# A minibinder against a Legionella glyoxalase-related protein

A helical tryptophan, lying just past the end of a β-strand, marks the binding site on this glyoxalase-related protein domain-containing protein from Legionella pneumophila. All structures and binding effects described here are computed, and none is measured.

Target sequence: MTSLIEFKKQAKILRDFLGQKNHDITHSSCLEAIAIMNGFKNWNTMSGIFAKNGNALEKRSKTWICDTCGGLIQKPEEGWVEWIVSVPKNEAYGLRLAHRAGYGSNGSSCQYNEELVYKQYGGIINDGELSWYLGDGGLMLLLTLLEEQQIPQDQVLEMIKRLHIPEYEHARRHFNE

Starting binder: MIDVRVVVRVRVGEDGYVRVHVDRDEGKAHISILVEWEPDEDGDLRPVVYAVVNSPVPVEYPVEVDPVEVD

This is the structural model for those sequences.
Amino acid sequence: MTSLIEFKKQAKILRDFLGQKNHDITHSSCLEAIAIMNGFKNWNTMSGIFAKNGNALEKRSKTWICDTCGGLIQKPEEGWVEWIVSVPKNEAYGLRLAHRAGYGSNGSSCQYNEELVYKQYGGIINDGELSWYLGDGGLMLLLTLLEEQQIPQDQVLEMIKRLHIPEYEHARRHFNE
Amino acid sequence: MIDVRVVVRVRVGEDGYVRVHVDRDEGKAHISILVEWEPDEDGDLRPVVYAVVNSPVPVEYPVEVDPVEVD
Repeated sequence: MTSLIEFKKQAKILRDFLGQKNHDITHSSCLEAIAIMNGFKNWNTMSGIFAKNGNALEKRSKTWICDTCGGLIQKPEEGWVEWIVSVPKNEAYGLRLAHRAGYGSNGSSCQYNEELVYKQYGGIINDGELSWYLGDGGLMLLLTLLEEQQIPQDQVLEMIKRLHIPEYEHARRHFNE
Repeated sequence: MIDVRVVVRVRVGEDGYVRVHVDRDEGKAHISILVEWEPDEDGDLRPVVYAVVNSPVPVEYPVEVDPVEVD
């Protein structure tokens, strides 16, 4: 991770390099070049964004709890949202959040097993990546699931709270104590 | 927008469960298809197909299922 201080050092290094090549470029111009190279309109925009982040010296990552193993899902790419659609009734149930394959703490998959779901429960799996259900777009997907009324509404509402209400995911562990 | 067609080949009387994960620049989708077999009035087996789809964007077109016989 590159900090605002390190970007300023890069600008100084750039200026020194160009000076050795007989190009007398101001430090301010080098800061603008660094900003453009990093995809920002100008240095004021870039420095404002990084100063805001730098003022928060500790950044707490959002984490979630796997419904299968009880362990932490530490990044969106580690999580999997899934449910079962029963056939022939086309009823849905079992909405849950699990580790994506390869990330479970027990070395076995936390996700629904296709063979078990079909052969023992008469269903098929529907699912998506945890990242699909985060942010404003993810909330809209969950609200669409709620409106469709295939999954019991209480399950969809709980998932909305778990993913979109700050601190709810970890607080909910204590609600019956 | 992506247009996805999935062809499932099964033997008569043999159940088929297929999952497809589409991950392309144009879009993503997860598709599950189940083929089962039911006897008709004459005892001949007929396919019954179930399909679900999910995507990070709303699905605008209906899922269409057509049995296709191949030689």

The binder has 71 residues, so every residue numbered 80 or above belongs to the target. In the starting model, binder Tyr17 and Ser32 hydrogen-bond to the target backbone at Ile125, while His30 and Asn54 do so at Asp127. On one flank, binder Asp15, Tyr17, Leu34 and Glu36 surround Tyr118. On the other, Lys28, His30 and Pro56 lie against Trp132. Each mutant is built on, and compared with, the running best.

## The central strand and its aromatic flanks

G16R+H30Y+V52A comes out behind the starting design in the prediction. Binder Tyr30 keeps the histidine's contacts with Trp80, Gly128 and Trp132, but hydrogen-bonds to Glu129 instead of Asp127. The smaller Ala52 still meets Ile124 and Asn126 but no longer reaches Val85, and position 16 has no stable partner before or after. The swaps' separate costs are unknown, and the starting design is retained.

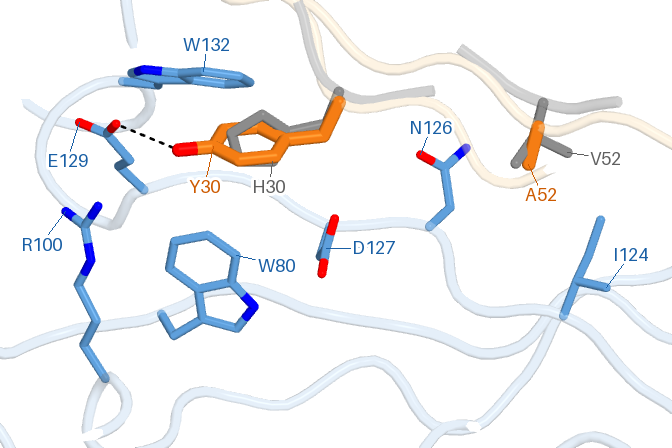
H30Y+V52A, with old side chains in gray, new ones in orange and target residues, including Trp80, Ile124, Asp127 and Glu129, in blue. Here and below, any dashes link polar atoms that lie close in one sampled model; the text goes by what most predictions agree on, which may be fewer bonds.

Y17I+E36S+S55R is predicted to be severely damaging, and no reliable complex emerges. Binder Tyr17 normally rests on Glu114, Tyr118 and Ile124 while bonding to the Ile125 backbone, and isoleucine offers neither its ring nor its hydroxyl. Serine may be too short to replace the Glu36 bond to Tyr118, while Arg55 adds bulk where serine only grazes Trp132 and Leu141.

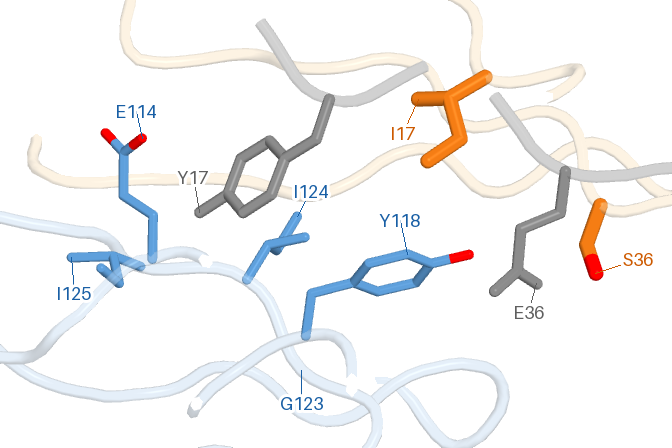
Y17I+E36S laid onto the earlier pose, beside target Glu114, Tyr118, Ile124 and Ile125.

With H30Y+E38V+Y50H, predicted affinity falls. Tyr30 again exchanges Asp127 for Glu129 as its polar partner. On the binder's fourth strand, Tyr50 covers the target loop at Val87 and Pro88, whereas the smaller histidine reaches only Val87. Position 38 makes no lasting contact. Binder Arg19, His21 and Leu34 also lose some packing, so a looser fit may explain the decline.

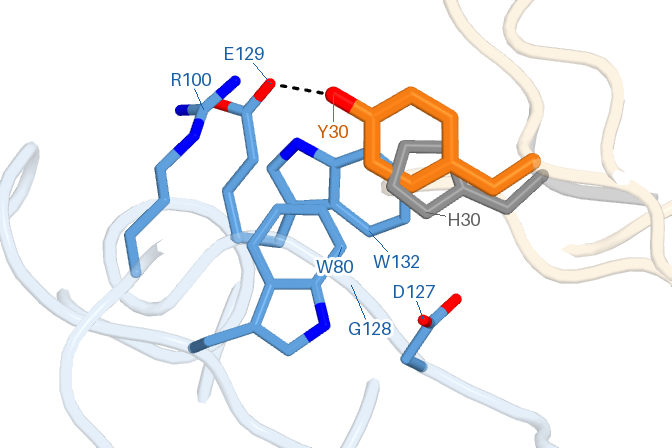
H30Y among target Trp80, Arg100, Asp127, Glu129 and Trp132.

L34Y+E36M+N54A is far inferior by the score, and the binder's placement becomes uncertain. Met36 cannot be expected to keep the glutamate's hydrogen bond to Tyr118, and Ala54 lacks the amide that links to Tyr133 and the Asp127 backbone. Tyrosine may also crowd the space that Leu34 fills against Tyr118 and Ile124.

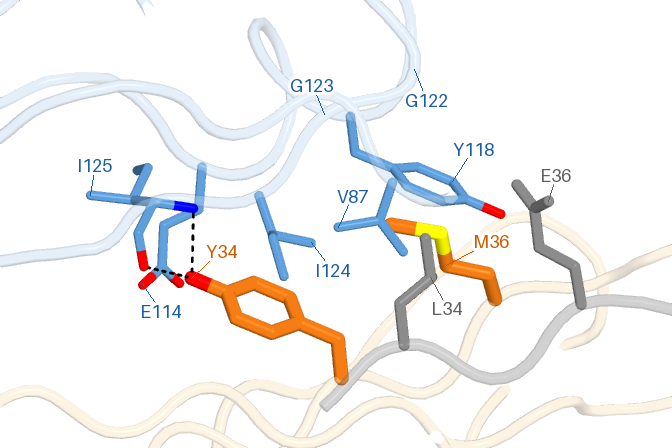
L34Y+E36M near target Val87, Tyr118 and Ile124.

Predicted affinity drops sharply for Y17F+K28N+E36W. No dependable pose is available, so only the old contacts offer clues. Phe17 retains a ring but lacks the hydroxyl that probably bonds to the Ile125 backbone. Asn28 shortens a side chain that lies on Trp132, and Trp36 puts a bulky indole in place of a polar partner of Tyr118.

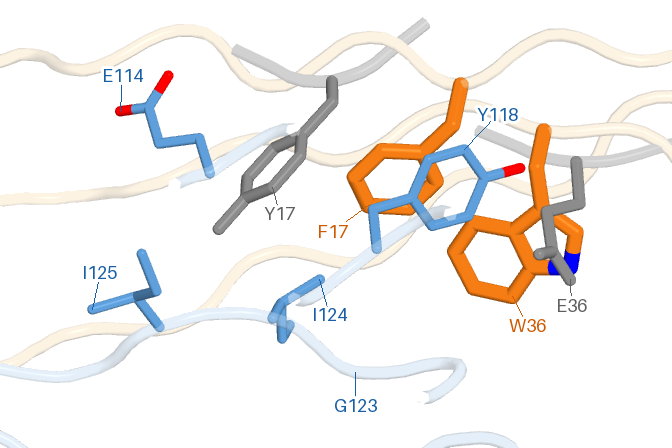
Y17F+E36W laid onto the earlier pose, with target Glu114, Tyr118, Ile124 and Ile125.

H30Y+V52A+E60R comes out far behind in the prediction, without a credible docking arrangement. The first two swaps alter the binder residues facing Asp127 and Ile124, while Glu60, on the fifth strand, has no persistent target partner. The contacts do not explain why the loss exceeds that of the first mutant.

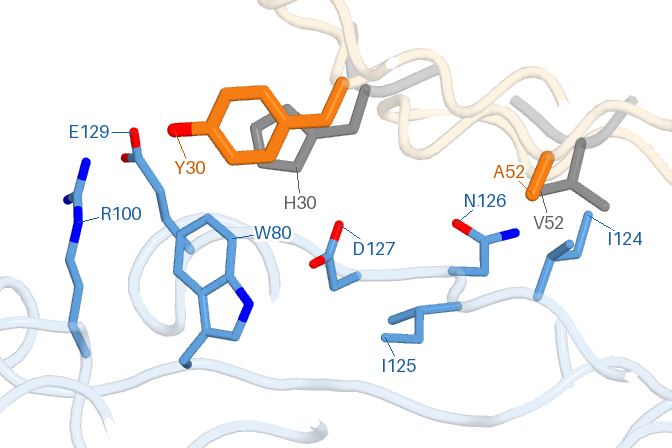
H30Y+V52A with target Trp80, Ile124, Asn126, Asp127 and Glu129.

K28N+S32W+P56Y is predicted to be highly damaging, and the model cannot place the binder with confidence. Binder Ser32 sits close against the Ile125 backbone, where tryptophan would remove a hydroxyl and probably struggle to fit. Lys28 and Pro56 both touch Trp132, so that flank may be disturbed as well.

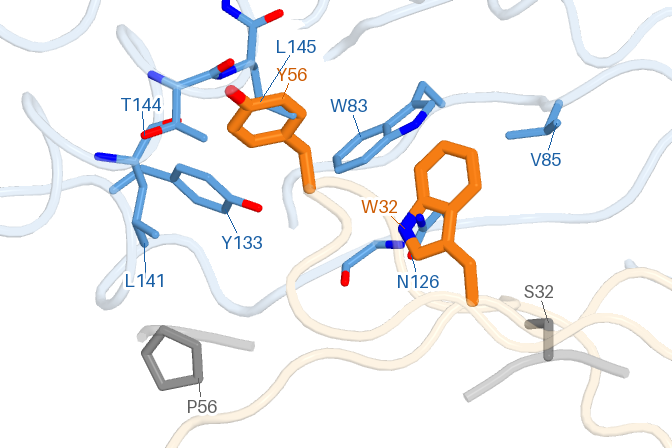
S32W+P56Y laid onto the earlier pose, near target Trp83, Val85, Asn126, Tyr133 and Leu141.

## The Val87 loop and the Glu129 edge

V7R+H21F+E36R comes out ahead in the prediction and becomes the running best. Where binder Glu36 bonds to Tyr118, the longer Arg36 reaches the target loop, lying against Val87 and hydrogen-bonding to its backbone. Arginine is a good donor for backbone carbonyls, which may contribute, although the swap is not tested alone. Phe21 touches Trp80 as histidine does, and position 7 has no regular partner. Elsewhere, binder Asn54 trades its Tyr133 bond for one to Asn126, and Val52 loses Val85.

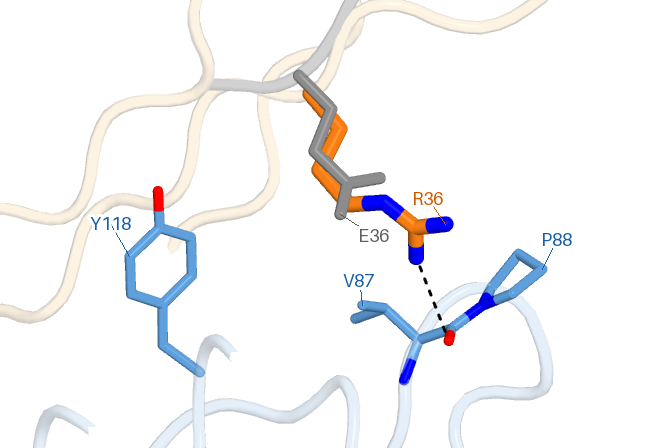
E36R beside target Val87, Pro88 and Tyr118.

Adding K28N+Y50L+V52N makes predicted affinity fall steeply, and the binder shifts to another pose. In the running best, Lys28 forms a salt bridge with Glu129, Tyr50 covers Val87, Pro88 and Ile124, and Val52 meets Ile124 and Asn126. Afterwards, Asn28 bonds to Glu148, Leu50 lies on Tyr118, and Asn52 only brushes Val87 and Ile124. Losing both a charge pair and nonpolar surface plausibly undermines the original arrangement.

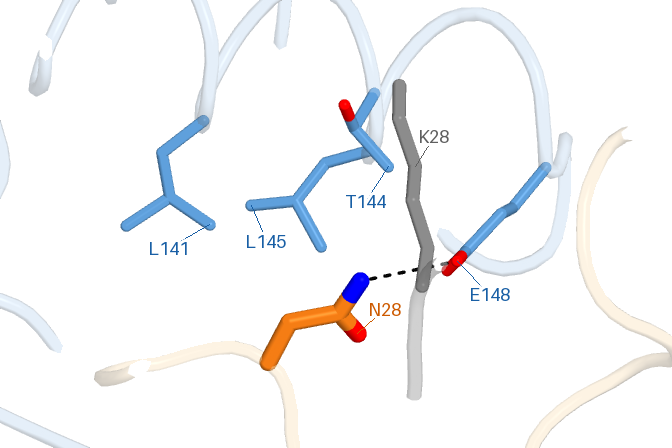
K28N, with the old binder laid onto the new pose, near target Leu141, Thr144, Leu145 and Glu148.

G16R+H30Y+V52A, now on top of V7R+H21F+E36R, is predicted to be advantageous and is carried forward. Binder Tyr30 gives up the histidine's bonds to Asp127, lies against Trp80, Gly128, Glu129 and Trp132, and bonds to both Arg100 and Glu129. Its hydroxyl suits that pair because it can both accept and donate. Ala52 keeps Ile124 and Asn126, and Arg16 has no stable contact. Binder Leu34 gains Val87, Asn54 gains Trp132, and the Val53 backbone replaces Asn54 in bonding to Asn126, while Arg19 loses packing against Glu114 and Ile125.

These same swaps are unfavorable in the starting design, so their effect depends on context. The difference may be that Tyr30 now engages Arg100, and that position 52 has no Val85 contact left to lose.

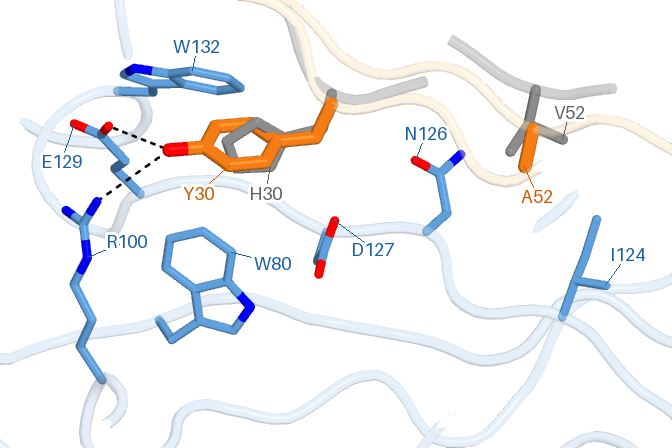
H30Y+V52A among target Trp80, Arg100, Ile124, Asn126, Glu129 and Trp132.

## The binder's periphery and contact face

D44R+E60R+P62R is superior by the score and becomes the running best. None of these positions, on the binder's fourth and fifth strands, holds a target contact before or after, and the Val53 backbone bond to Asn126 disappears. Direct contacts therefore do not explain the gain. The swaps make the acidic binder less negative, which might ease its approach to Glu114, Asp127 and Glu129, although E60R also appears in an earlier, strongly disfavored mutant.

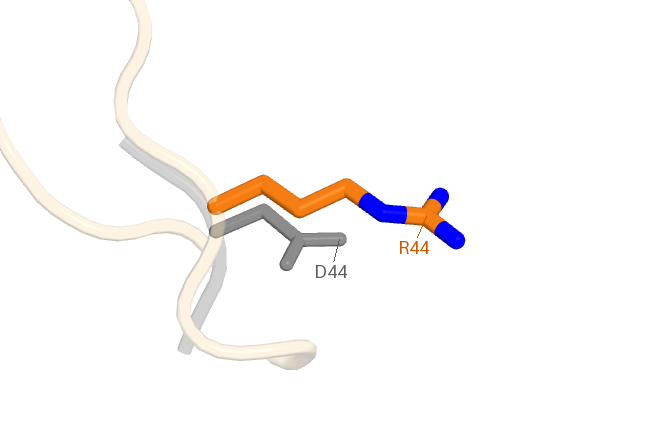
D44R, with no target residue close enough to be drawn.

Y17F+Y30F+L34P falls far behind in the prediction and yields no trustworthy pose. The phenylalanines lack the hydroxyls that presumably link binder Tyr17 to the Ile125 backbone and Tyr30 to Arg100 and Glu129. Proline replaces a leucine touching Val87, Tyr118 and Ile124, and may also distort the third strand, so the loss cannot be assigned to the hydroxyls alone.

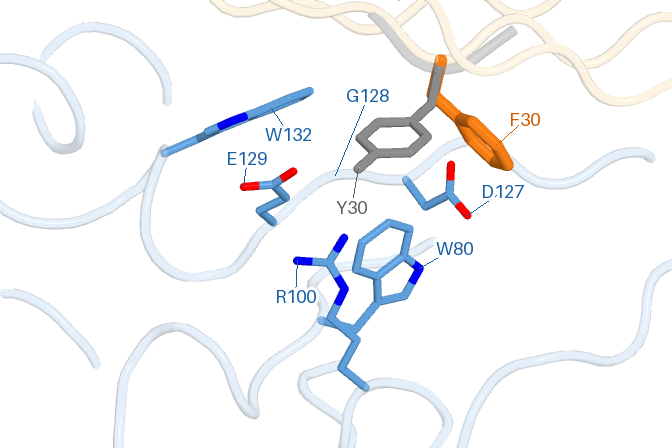
Y30F laid onto the earlier pose, with target Trp80, Arg100, Glu129 and Trp132.

For Y50K+A52I+P56D, predicted affinity falls a long way. Binder Lys50 touches Val87 and Ile124 but misses Pro88, Ile52 adds Val85 to the alanine's contacts, and Asp56 stays against Trp132. Tyr17 slips off Tyr118 and Tyr30 off Gly128, while Arg19 regains Glu114. Since much of the interface persists, the penalty may come from placing charges against nonpolar surfaces.

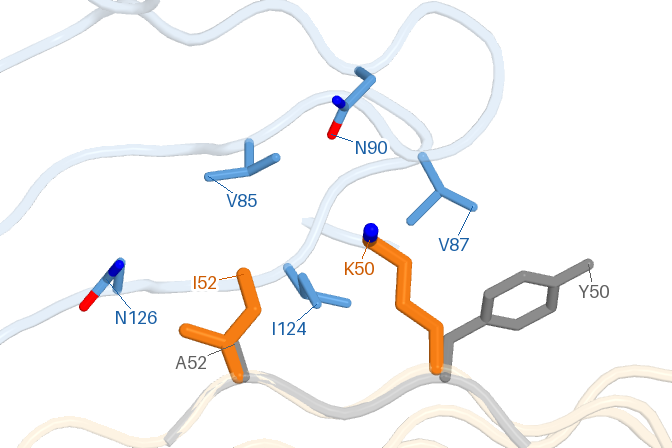
Y50K+A52I, with the old binder laid onto the new pose, near target Val85, Val87, Ile124 and Asn126.

D15L+Y50M+V53Y is predicted to be very damaging, and the binder docks differently. Asp15 bonds to Tyr118 from a binder loop, whereas Leu15 settles on Leu141 and Thr144. Position 50 leaves Val87 and Pro88 for Trp132, and position 53 skims Arg100 instead of Asn126. Removing a polar anchor and a loop-covering ring together may allow this rearrangement.

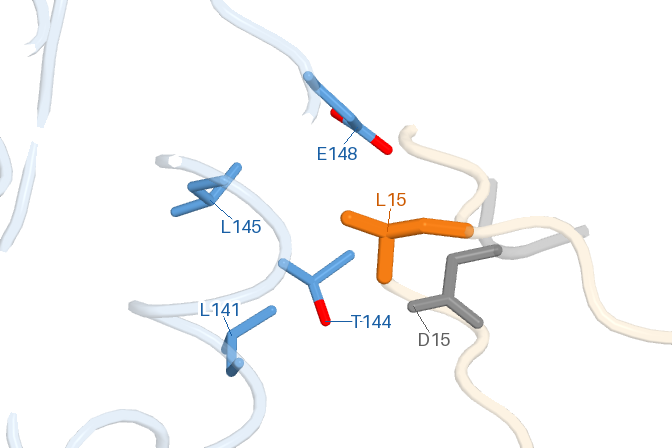
D15L, with the old binder laid onto the new pose, beside target Leu141, Thr144, Leu145 and Glu148.

R19Y+L34S+A51F is greatly inferior by the score, leaving the bound geometry unresolved. Tyrosine cannot reproduce the salt bridge from binder Arg19 to Asp127, and serine is a small, polar substitute for the leucine against Val87, Tyr118 and Ile124. Phe51 adds considerable bulk where alanine has only a glancing contact with Ile124.

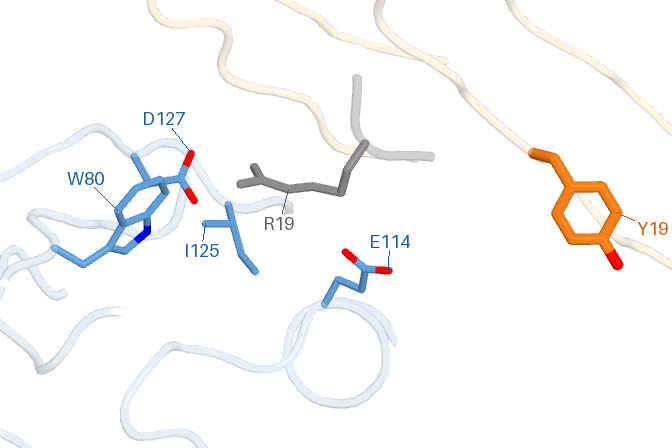
R19Y laid onto the earlier pose, with target Trp80, Glu114, Ile125 and Asp127.

## The whole interface

The best design overall combines V7R+H21F+E36R, G16R+H30Y+V52A and D44R+E60R+P62R. It comes out far ahead of the start in the prediction, with a confidently modelled interface.

Final binder: MIDVRVRVRVRVGEDRYVRVFVDRDEGKAYISILVRWEPDEDGRLRPVVYAAVNSPVPVRYRVEVDPVEVD

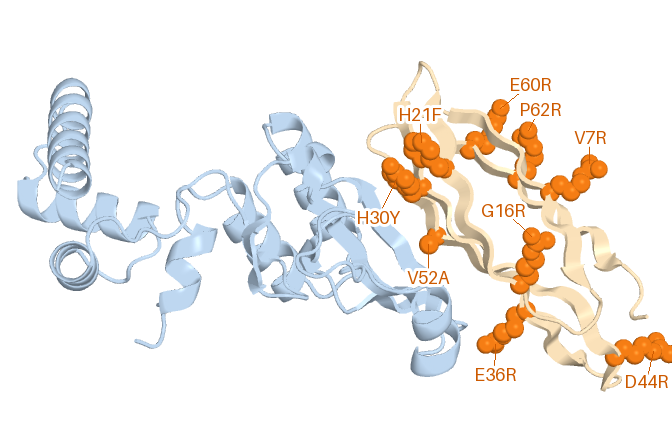
The final complex, with the target in pale blue, the binder in pale orange and side chains that differ from the start as orange spheres.

The predictions favor a binder that hydrogen-bonds along the target's strand backbone, through Tyr17 and a small Ser32 at Ile125 and through Asn54 at Asp127. Around Val87, Pro88, Tyr118 and Ile124, they favor nonpolar cover from Leu34, Tyr50 and a compact residue at 52, edged by Asp15 and a long Arg36. On the other flank, the preferred arrangement pairs Arg19 with Asp127 and Lys28 with Glu129, rests Pro56 on Trp132, and uses Tyr30 where it can bridge Arg100 and Glu129. Arginines outside the interface may help in a suitable background.

Because the swaps come in groups, these single-position preferences remain inferences. The predictions disfavor combinations that strip the tyrosine hydroxyls, remove the salt bridges, crowd position 32, replace Leu34 or Tyr50, or put charges at positions 50 and 56.